The starting design was a 65-residue helical minibinder that lay against a transglutaminase-like domain-containing protein from a Lentisphaerota bacterium. All structures and binding outcomes described here were computed from models of the two proteins together, not measured.

Target: MEGVKTRLPATIAKVLLAAAIVLPHGAQAGGEENGRAVHSVGWFRRHFGRLTWEEIVNCSESPRDVAAFVGRQVRYEQDEGDEWSNGRTVMERGYGDCEDYAAAVVELCREKGFDARFLVFFDAEHQAGHAVAAGEWRGRMWVSSNGAFAQVRSFEEIRRVVARELGVRPSAVVQIPESAVRAMRVAEKTR

Starting binder: DLEKTFEELQEIYKNYEGPSEEFKEAYEKFKKEMNSTDDDNVKYEAIYDFVMSLAKEKMEKEEQQ

Here is the predicted structure of the unmutated complex.
């Protein structure tokens, strides 16, 4: 059950609720544009289809749901350049690195009204930055990295989760400003 | 951008308790380099070096515990 990101009972309940309330056949419920205004998603699309930004916001009941949709729809791709991409661009193009995953999760969460923040760490052993999304939901803290999701007891535990994911000692992982990671990347290129 | 990064790293140092003498020296060097030039490449290098010093400081402190 934990391995199923879609949470079938909630998905089934959503589909039944949407069918029970309104089945507008071209109605004004914002269903005319390429899914931007669509507020309900059928079972098949929820589990196997690509959802729009707005559909993900509407269908997500938790930060875990957001992370699951992002992880399913975004392919990891490293070293694509130095371009900063917002979450909408990431979800539209369907690939990104750790910063792109984190941006998408944070921005989707915030649009839904979930607490979410972008955290950046420097991995001193690999001399690389790593970005995650994190927040608090229903009295529990969480972290999402590259489409994975975990509950944690504190923001300090996030550093240990990052260290374990990267295969390094926790002491090698330091939280730093996002701008510092970008500056370090520039310095590496000019060497 | 570089000004914001400089301010953020200074705040991190300011809130850091019990810096080693080596880390204090790294911070003073960092401030001097950031303030003494308009060359962005020198500033990028100073930021890199300071972040490496911060990582070293934290690793050594945690290993002592």
């Amino acid at each position: 059950m934990e391995g199923v990101k879609t949470r079938l009972p909630a998905t089934i309940a959503k589909v039944l609720l949407a069918a029970a309330i309104v089945l507008p056949h071209g109605a004004q419920a914002g269903g005319e544009e390429n899914g931007r205004a669509v507020h309900s998603v059928g079972w098949f699309r929820r589990h196997f289809g690509r959802l729009t930004w707005e559909e993900i916001v509407n269908c997500s009941e938790s930060p875990r749901d957001v992370a699951a949709f992002v992880g399913r729809q975004v392919r990891y791709e490293q070293d694509e350049g130095d371009e900063w991409s917002n979450g909408r661009t990431v979800m539209e193009r369907g690939y990104g690195d750790c910063e792109d995953y984190a941006a998408a999760v944070v921005e989707l969460c915030r649009e839904k009204g979930f607490d979410a923040r972008f955290l950046v760490f420097f991995d001193a052993e690999h001399q690389a930055g790593h970005a995650v999304a994190a927040g608090e939901w229903r009295g529990r803290m969480w972290v999402s990295s590259n489409g994975a999701f975990a509950q944690v007891r504190s923001f300090e535990e996030i550093r240990r989760v990052v260290a374990r994911e990267l295969g390094v000692r926790p002491s090698a992982v330091v939280q730093i400003p996002e701008s510092a990671v970008r500056a370090m990347r520039v310095a590496e290129k000019t060497r | 951008d570089l000004e914001k990064t400089f301010e953020e790293l200074q705040e991190i140092y300011k809130n850091y308790e019990g810096p080693s003498e080596e880390f204090k020296e790294a911070y003073e060097k960092f401030k001097k380099e950031m303030n003494s030039t308009d060359d962005d490449n020198v500033k990028y290098e100073a930021i890199y070096d300071f972040v490496m010093s911060l990582a070293k400081e934290k690793m050594e402190k945690e290993e002592q515990q």

Residues numbered above 100 belong to the target, and the others named here to the binder. The binder's first helix rested on Pro177, Ser179 and Ala180. Its third helix ran from Arg191, across a hydrophobic patch around Phe122, Ile176 and Met184, to Ser171, Arg159 and Arg169. Each variant was made from the best design so far, called the baseline, and its changes were kept only if it improved on that design.

The first variant changed Tyr48 to Gln and Met59 to Tyr. Tyr48 had hydrogen-bonded to Gln127 and touched Met184, Ala187 and Arg191, while Met59 lay against Ser171 and Ala172. Engineered into the baseline, the pair loosened predicted binding. Gln48 kept Met184 and hydrogen-bonded to Arg191, Tyr59 touched only Ser171, and Glu63 lost its salt bridge to Arg169. The bulky new ring may have disturbed that end of the helix.

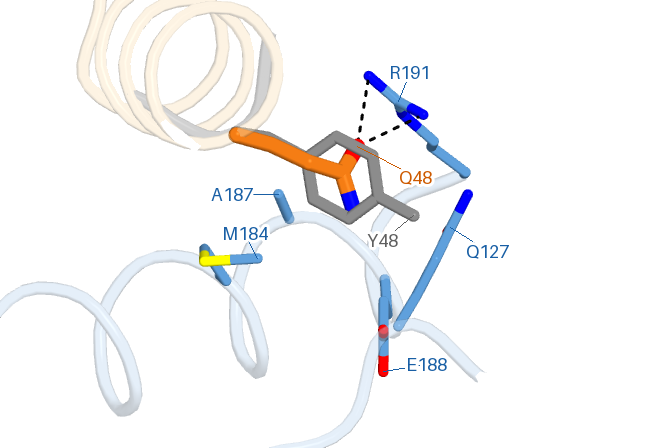
Tyr48 to Gln near Gln127, Met184 and Arg191, with the old side chain gray, the new one orange and target residues blue. Throughout, dashed lines are the polar contacts of just the one model drawn; some don't hold up in repeat predictions, and the text doesn't count them.

Next came Tyr44 to Trp and Glu62 to Trp. Tyr44 had covered Ala183, Val186 and Ala187; Glu62 had formed a salt bridge with Arg159 and a hydrogen bond to the Ser171 backbone. The upshot was far worse predicted binding. The model could not place the binder reliably, but the lost charge pair and the added bulk were both plausible causes.

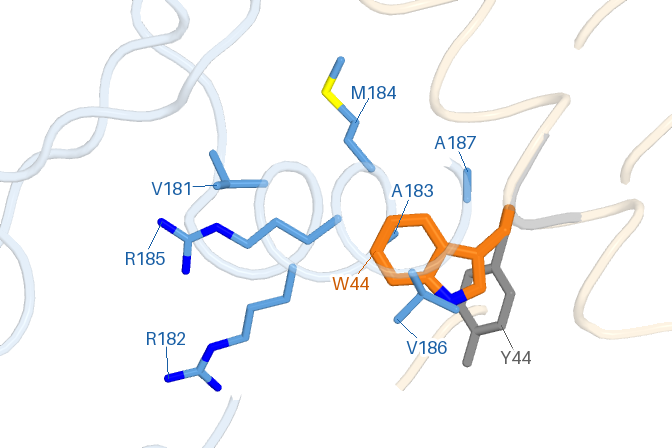
Tyr44 to Trp, overlaid on the baseline pose near Ala183, Val186 and Ala187.

Leu9 to Asn and Glu62 to Lys altered a contact with Pro177 and the salt bridge to Arg159. The thing to know about this pair is that it greatly weakened the modelled interaction. No dependable pose emerged. Lysine would probably be repelled by Arg159, and polar asparagine is a poor partner for a proline ring.

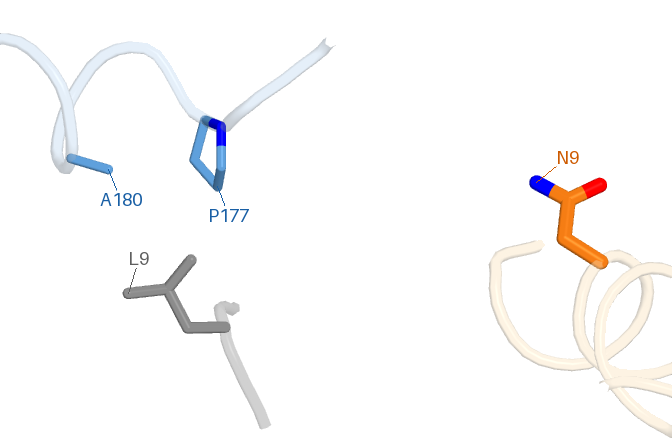
Leu9 to Asn, overlaid on the baseline pose beside Pro177 and Ala180.

Asp49 to Leu replaced a salt-bridge partner of Arg191, and Ala55 to Gly trimmed a residue that only grazed Phe122, Ala124, Ser171 and Val174. If these changes were made, binding would probably be about the same, so neither was kept. Leu49 found no lasting contact, and Tyr48 lost its hydrogen bond to Gln127, suggesting that both polar links were dispensable.

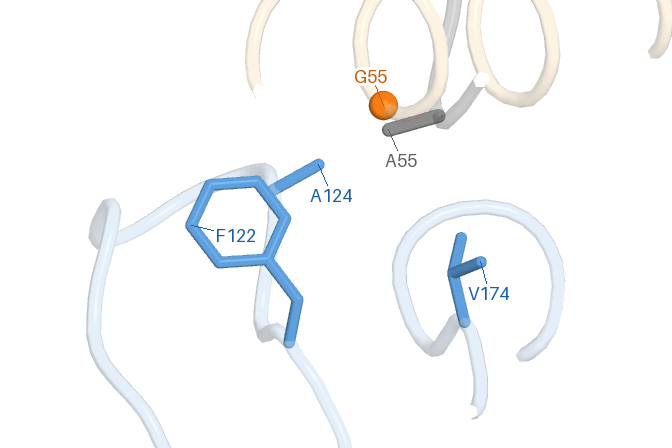
Ala55 to Gly near Phe122, Ala124 and Val174.

Tyr48 to Gly removed the ring over Met184, while Val51 to Phe enlarged a residue nestled among Phe122, Ile176 and Met184. Together they left the binder's predicted hold far looser than the baseline's. Its position became uncertain. Phenylalanine may have overfilled the valine's space, and glycine may have destabilized the helix.

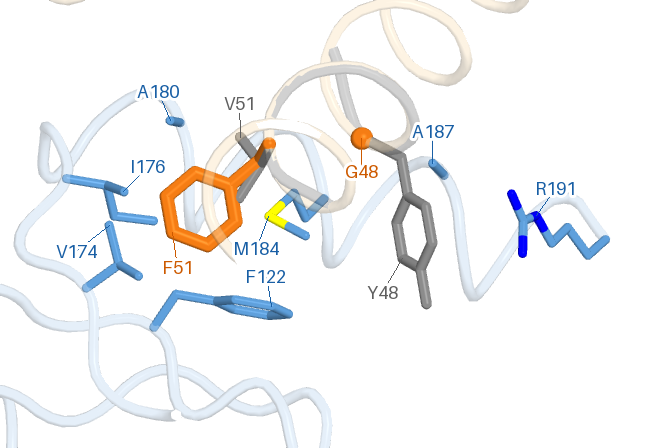
Val51 to Phe and Tyr48 to Gly, overlaid on the baseline pose near Phe122, Ile176 and Met184.

Asn41 to Ser, Ile47 to Phe and Tyr48 to Ile came together. Asn41 had brushed Thr190, Ile47 had rested on Ala180 and Ala183, and Tyr48 had reached from Gln127 to Arg191. The predicted verdict was a large impairment, with no trustworthy pose. Alanines let a neighboring helix approach closely, so there may have been little room for a ring at position 47.

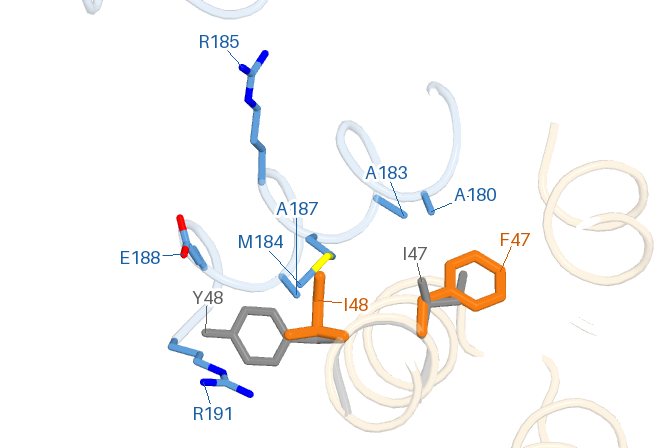
Tyr48 to Ile and Ile47 to Phe, overlaid on the baseline pose near Ala180, Ala183 and Met184.

Another variant combined Ile12 to Val, Tyr44 to Arg and Glu57 to Asp. Ile12 had touched Pro177, Tyr44 had lain on Ala183, Val186 and Ala187, and Glu57 had made no regular contact. Built into the baseline, the changes tightened predicted binding, and all three were carried forward. Val12 still met Pro177, and Arg44 kept Ala183 and Val186. Arginine's flexible stem may cover this surface while leaving its charge in water, though its contribution was not isolated.

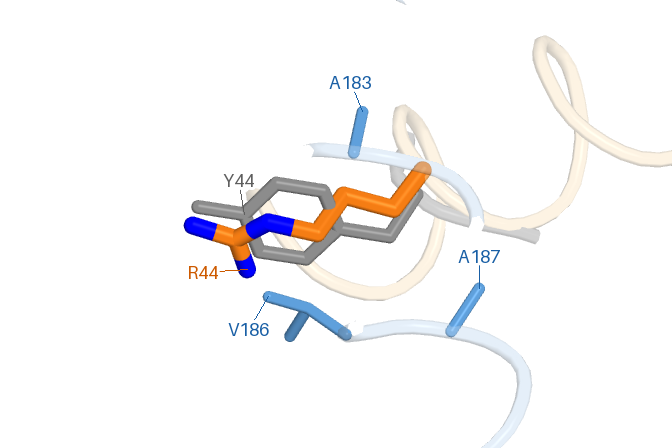
Tyr44 to Arg beside Ala183, Val186 and Ala187.

Glu45 to Trp, Tyr48 to Ala and Met59 to Leu followed. Glu45 had paired with Arg191, Tyr48 now met Gln127 and Met184, and Met59 touched Ser171 and Ala172. As it turned out, this variant was predicted to bind about the same, and the baseline stood. Trp45 spread over Ala187, Glu188 and Arg191, Ala48 still touched Met184, and Leu59 kept Ser171. The tryptophan's broad face may have offset the lost tyrosine and salt bridge.

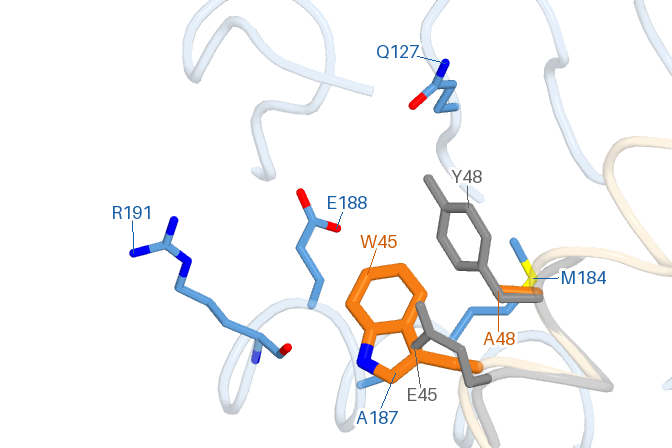
Glu45 to Trp and Tyr48 to Ala near Met184, Ala187, Glu188 and Arg191.

Val12 to Leu and Arg44 to Phe revisited the contacts with Pro177 and with Ala183 and Val186, respectively. The point to note is that they weakened the computed interaction. Leu12 only skimmed Pro177 and its neighbors, whereas Phe44 added Ala187. Leucine's shape may have fitted the proline less well, or an aromatic ring may have suited position 44 less than arginine did.

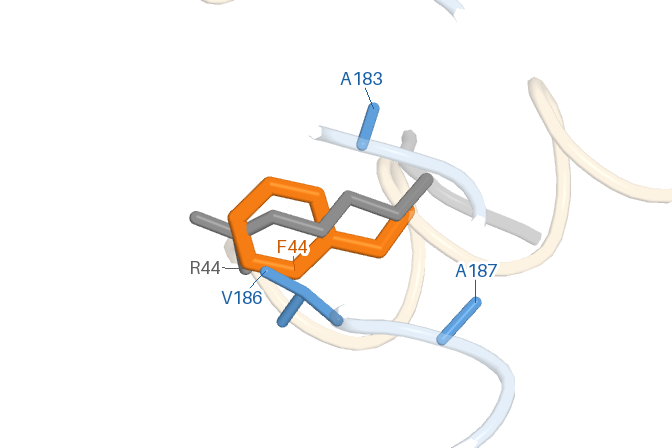
Arg44 to Phe beside Ala183, Val186 and Ala187.

Glu8 to Phe, Ala55 to His and Lys58 to Tyr introduced three rings. Glu8 had touched Pro177 and hydrogen-bonded to Ser179, Ala55 had scarcely reached the target, and Lys58 had lain against Val174 and Arg159. With these changes, binding would probably be compromised. The binder adopted a different pose, with Phe8 on Ile176 and Met184, His55 on Val174 and Tyr58 on Pro177. The new packing apparently did not repay the loss of the original arrangement.

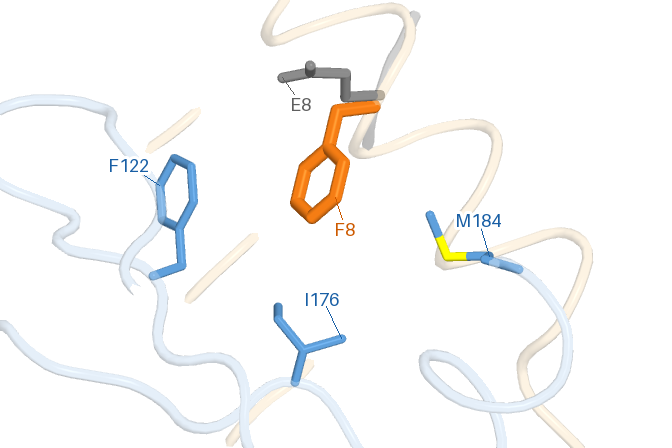
Glu8 to Phe near Phe122, Ile176 and Met184, with the old binder overlaid on the new pose.

Glu45 to Gln, Ile47 to Leu and Glu62 to Gly removed the acidic partners of Arg191 and Arg159 and reshaped the contact with Ala180 and Ala183. They left the modelled hold far looser, without a reliable pose. Glu45 had already been replaced at no net cost, so suspicion fell on the other two changes.

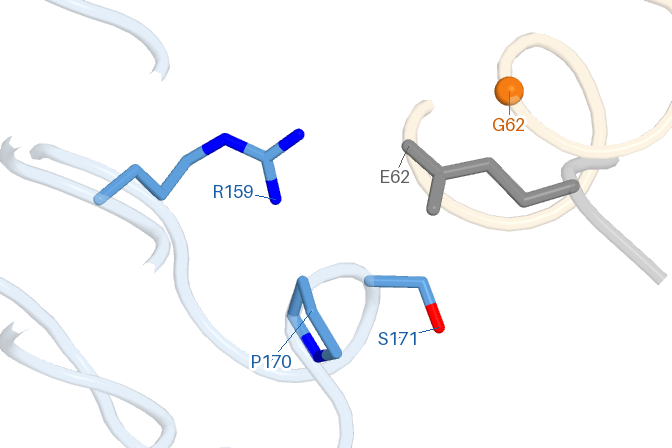
Glu62 to Gly near Arg159, Pro170 and Ser171.

Glu22 to Ser and Glu25 to Lys altered second-helix residues with no lasting target contact, while Met52 to Leu altered one on Phe122. The verdict on binding was probable impairment. Leu52 touched Phe122 and Gln127, but the binder shifted, and Thr5 left Ser179 and Ala180 for Ala183. The contacts did not reveal which change caused the shift.

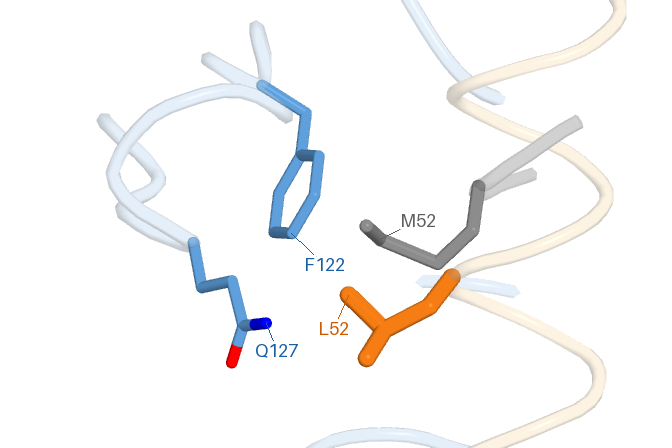
Met52 to Leu beside Phe122 and Gln127.

Leu2 to Lys and Leu9 to Phe both lay in the first helix, where Leu2 had grazed Ala183 and Leu9 had sat on Pro177 and Ala180. Introduced into the baseline, they loosened predicted binding greatly. Lys2 made no regular contact, Phe9 kept the leucine's partners, and Ile47 lost Ala180. The ring may have wedged the helices apart, although such modest differences hardly explained so large a drop.

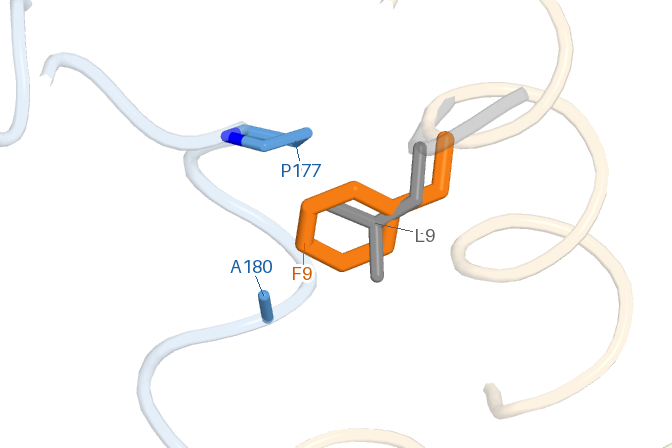
Leu9 to Phe beside Pro177 and Ala180.

Thr5 to Val and Tyr48 to Phe removed the hydroxyls that had bonded to Ser179 and Gln127, respectively. The upshot was about the same predicted binding, and the baseline stayed. Val5 still touched Ser179 and Ala180, and Phe48 kept Met184, although Glu45 lost its salt bridge and Ile47 its alanine contacts. Neither hydroxyl seemed essential.

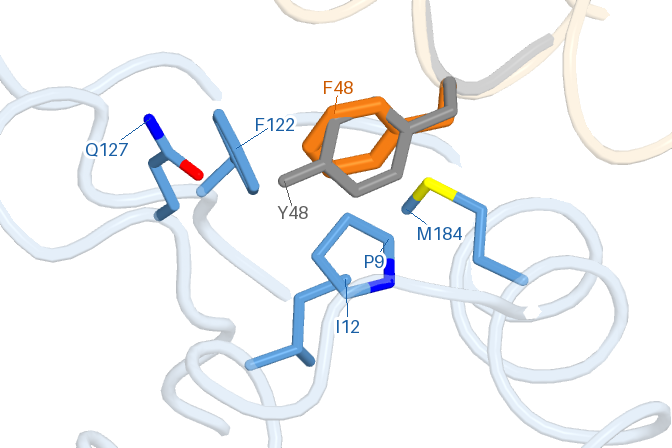
Tyr48 to Phe near Phe122, Gln127 and Met184, with the old binder overlaid on the new pose.

Glu22 to Ser, away from the interface, was then paired with Lys58 to Asn. Lys58 had touched Val174 with its positive charge close to Arg159. The thing to know here is that the modelled interaction strengthened, and both changes joined the baseline. Asn58 kept Val174 and hydrogen-bonded to the Ser171 backbone, which Glu62 ceased to do. Relief of charge repulsion was a likely reason, though Ser22 may have contributed.

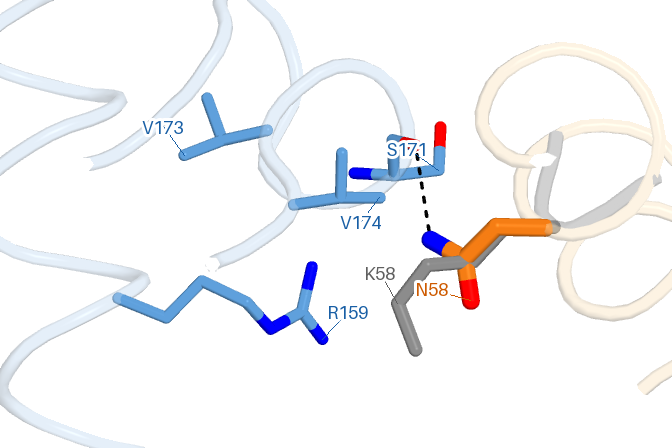
Lys58 to Asn among Arg159, Ser171 and Val174.

Thr5 to Glu, Glu8 to Ala and Glu62 to Arg replaced the hydrogen-bond partners of Ser179 and the salt-bridge partner of Arg159. If these changes were made, binding would probably be severely compromised. The model found no convincing placement. An arginine facing Arg159 presumably turned attraction into repulsion, and the first-helix changes may have added to the damage.

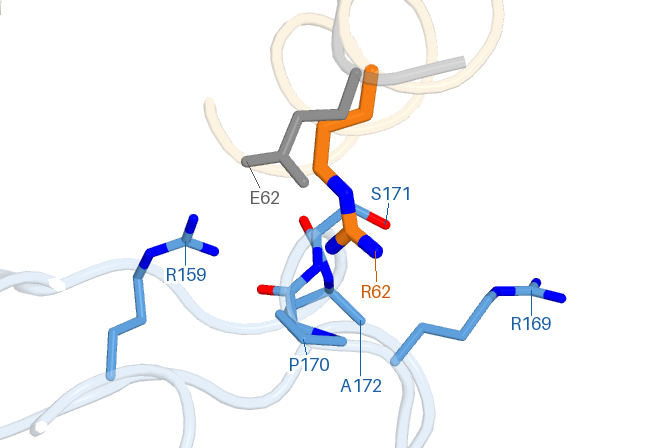
Glu62 to Arg, overlaid on the baseline pose near Arg159, Arg169 and Ser171.

Met52 to Leu was tried again, now with Met59 to Glu. Met52 had touched Phe122 and Gln127, and Met59 had touched Ala124, Ser171 and Ala172. The pair left the predicted hold tighter and was carried forward. Leu52 kept the methionine's partners, Glu59 rested on Ser171, and Glu63 gained a hydrogen bond to that serine, while Tyr48 lost its bond to Gln127. Another acid may have suited this arginine-rich end of the site. Since Leu52 and Ser22 had now each appeared in an improvement, Lys25 became the leading suspect for the earlier shift.

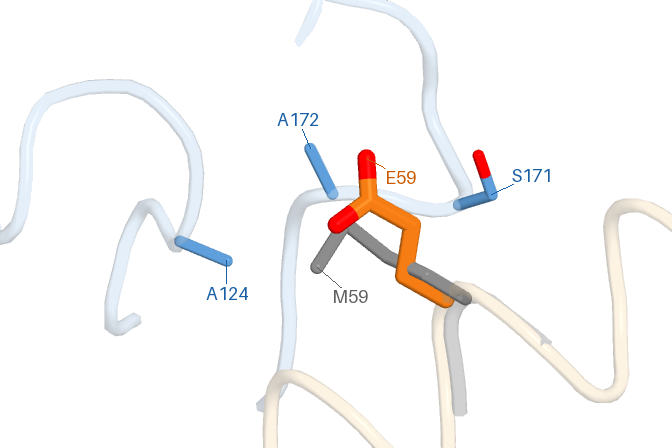
Met59 to Glu near Ala124, Ser171 and Ala172.

Leu2 to Met, Glu8 to Lys and Arg44 to Gly were made together. Leu2 had brushed Ala183, Glu8 had engaged Pro177 and Ser179, and Arg44 had covered Ala183 and Val186. The effect on binding was a probable impairment. Met2 reached Ala183 and Val186, but Gly44 made only glancing contact and Lys8 lacked the bond to Ser179. Leu9 also lost Ala180, and Asp49 its salt bridge. These losses presumably outweighed the new contacts.

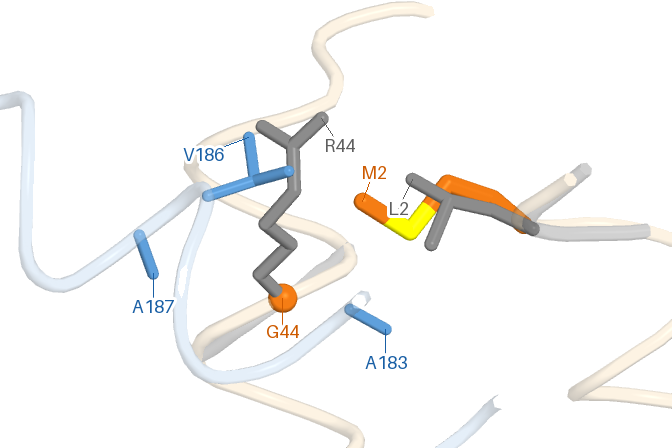
Arg44 to Gly and Leu2 to Met near Ala183, Val186 and Ala187, with the old binder overlaid on the new pose.

The best design therefore carried Ile12 to Val, Glu22 to Ser, Tyr44 to Arg, Met52 to Leu, Glu57 to Asp, Lys58 to Asn and Met59 to Glu. It was predicted to bind far better than the start, with a confidently modelled interface.

Final binder: DLEKTFEELQEVYKNYEGPSESFKEAYEKFKKEMNSTDDDNVKREAIYDFVLSLAKDNEEKEEQQ

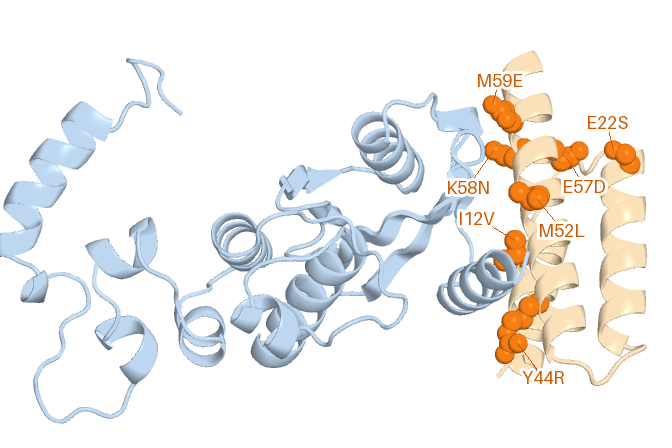
The final complex, with the target pale blue, the binder pale orange and side chains that differ from the start shown as orange spheres.

For this target, the predictions favored a compact hydrophobic center: Leu9 and Val12 on Pro177, Ile47 on Ala180 and Ala183, and Val51 and Leu52 around Phe122. At its edges they favored Glu8 beside Ser179 and arginine at position 44 over a ring or glycine. Positions 5, 45, 48 and 49 accepted some substitutions at no net cost.

Near Arg159, Arg169 and Ser171, they favored neutral, polar Asn58 followed by acidic Glu59, Glu62 and Glu63. Every variant that replaced Glu62 fared far worse. Because changes always came in groups, each individual preference is an inference, but the predictions argued against losing that glutamate, putting positive charge at position 58 or 62, or crowding aromatic rings into positions 9, 47 and 51.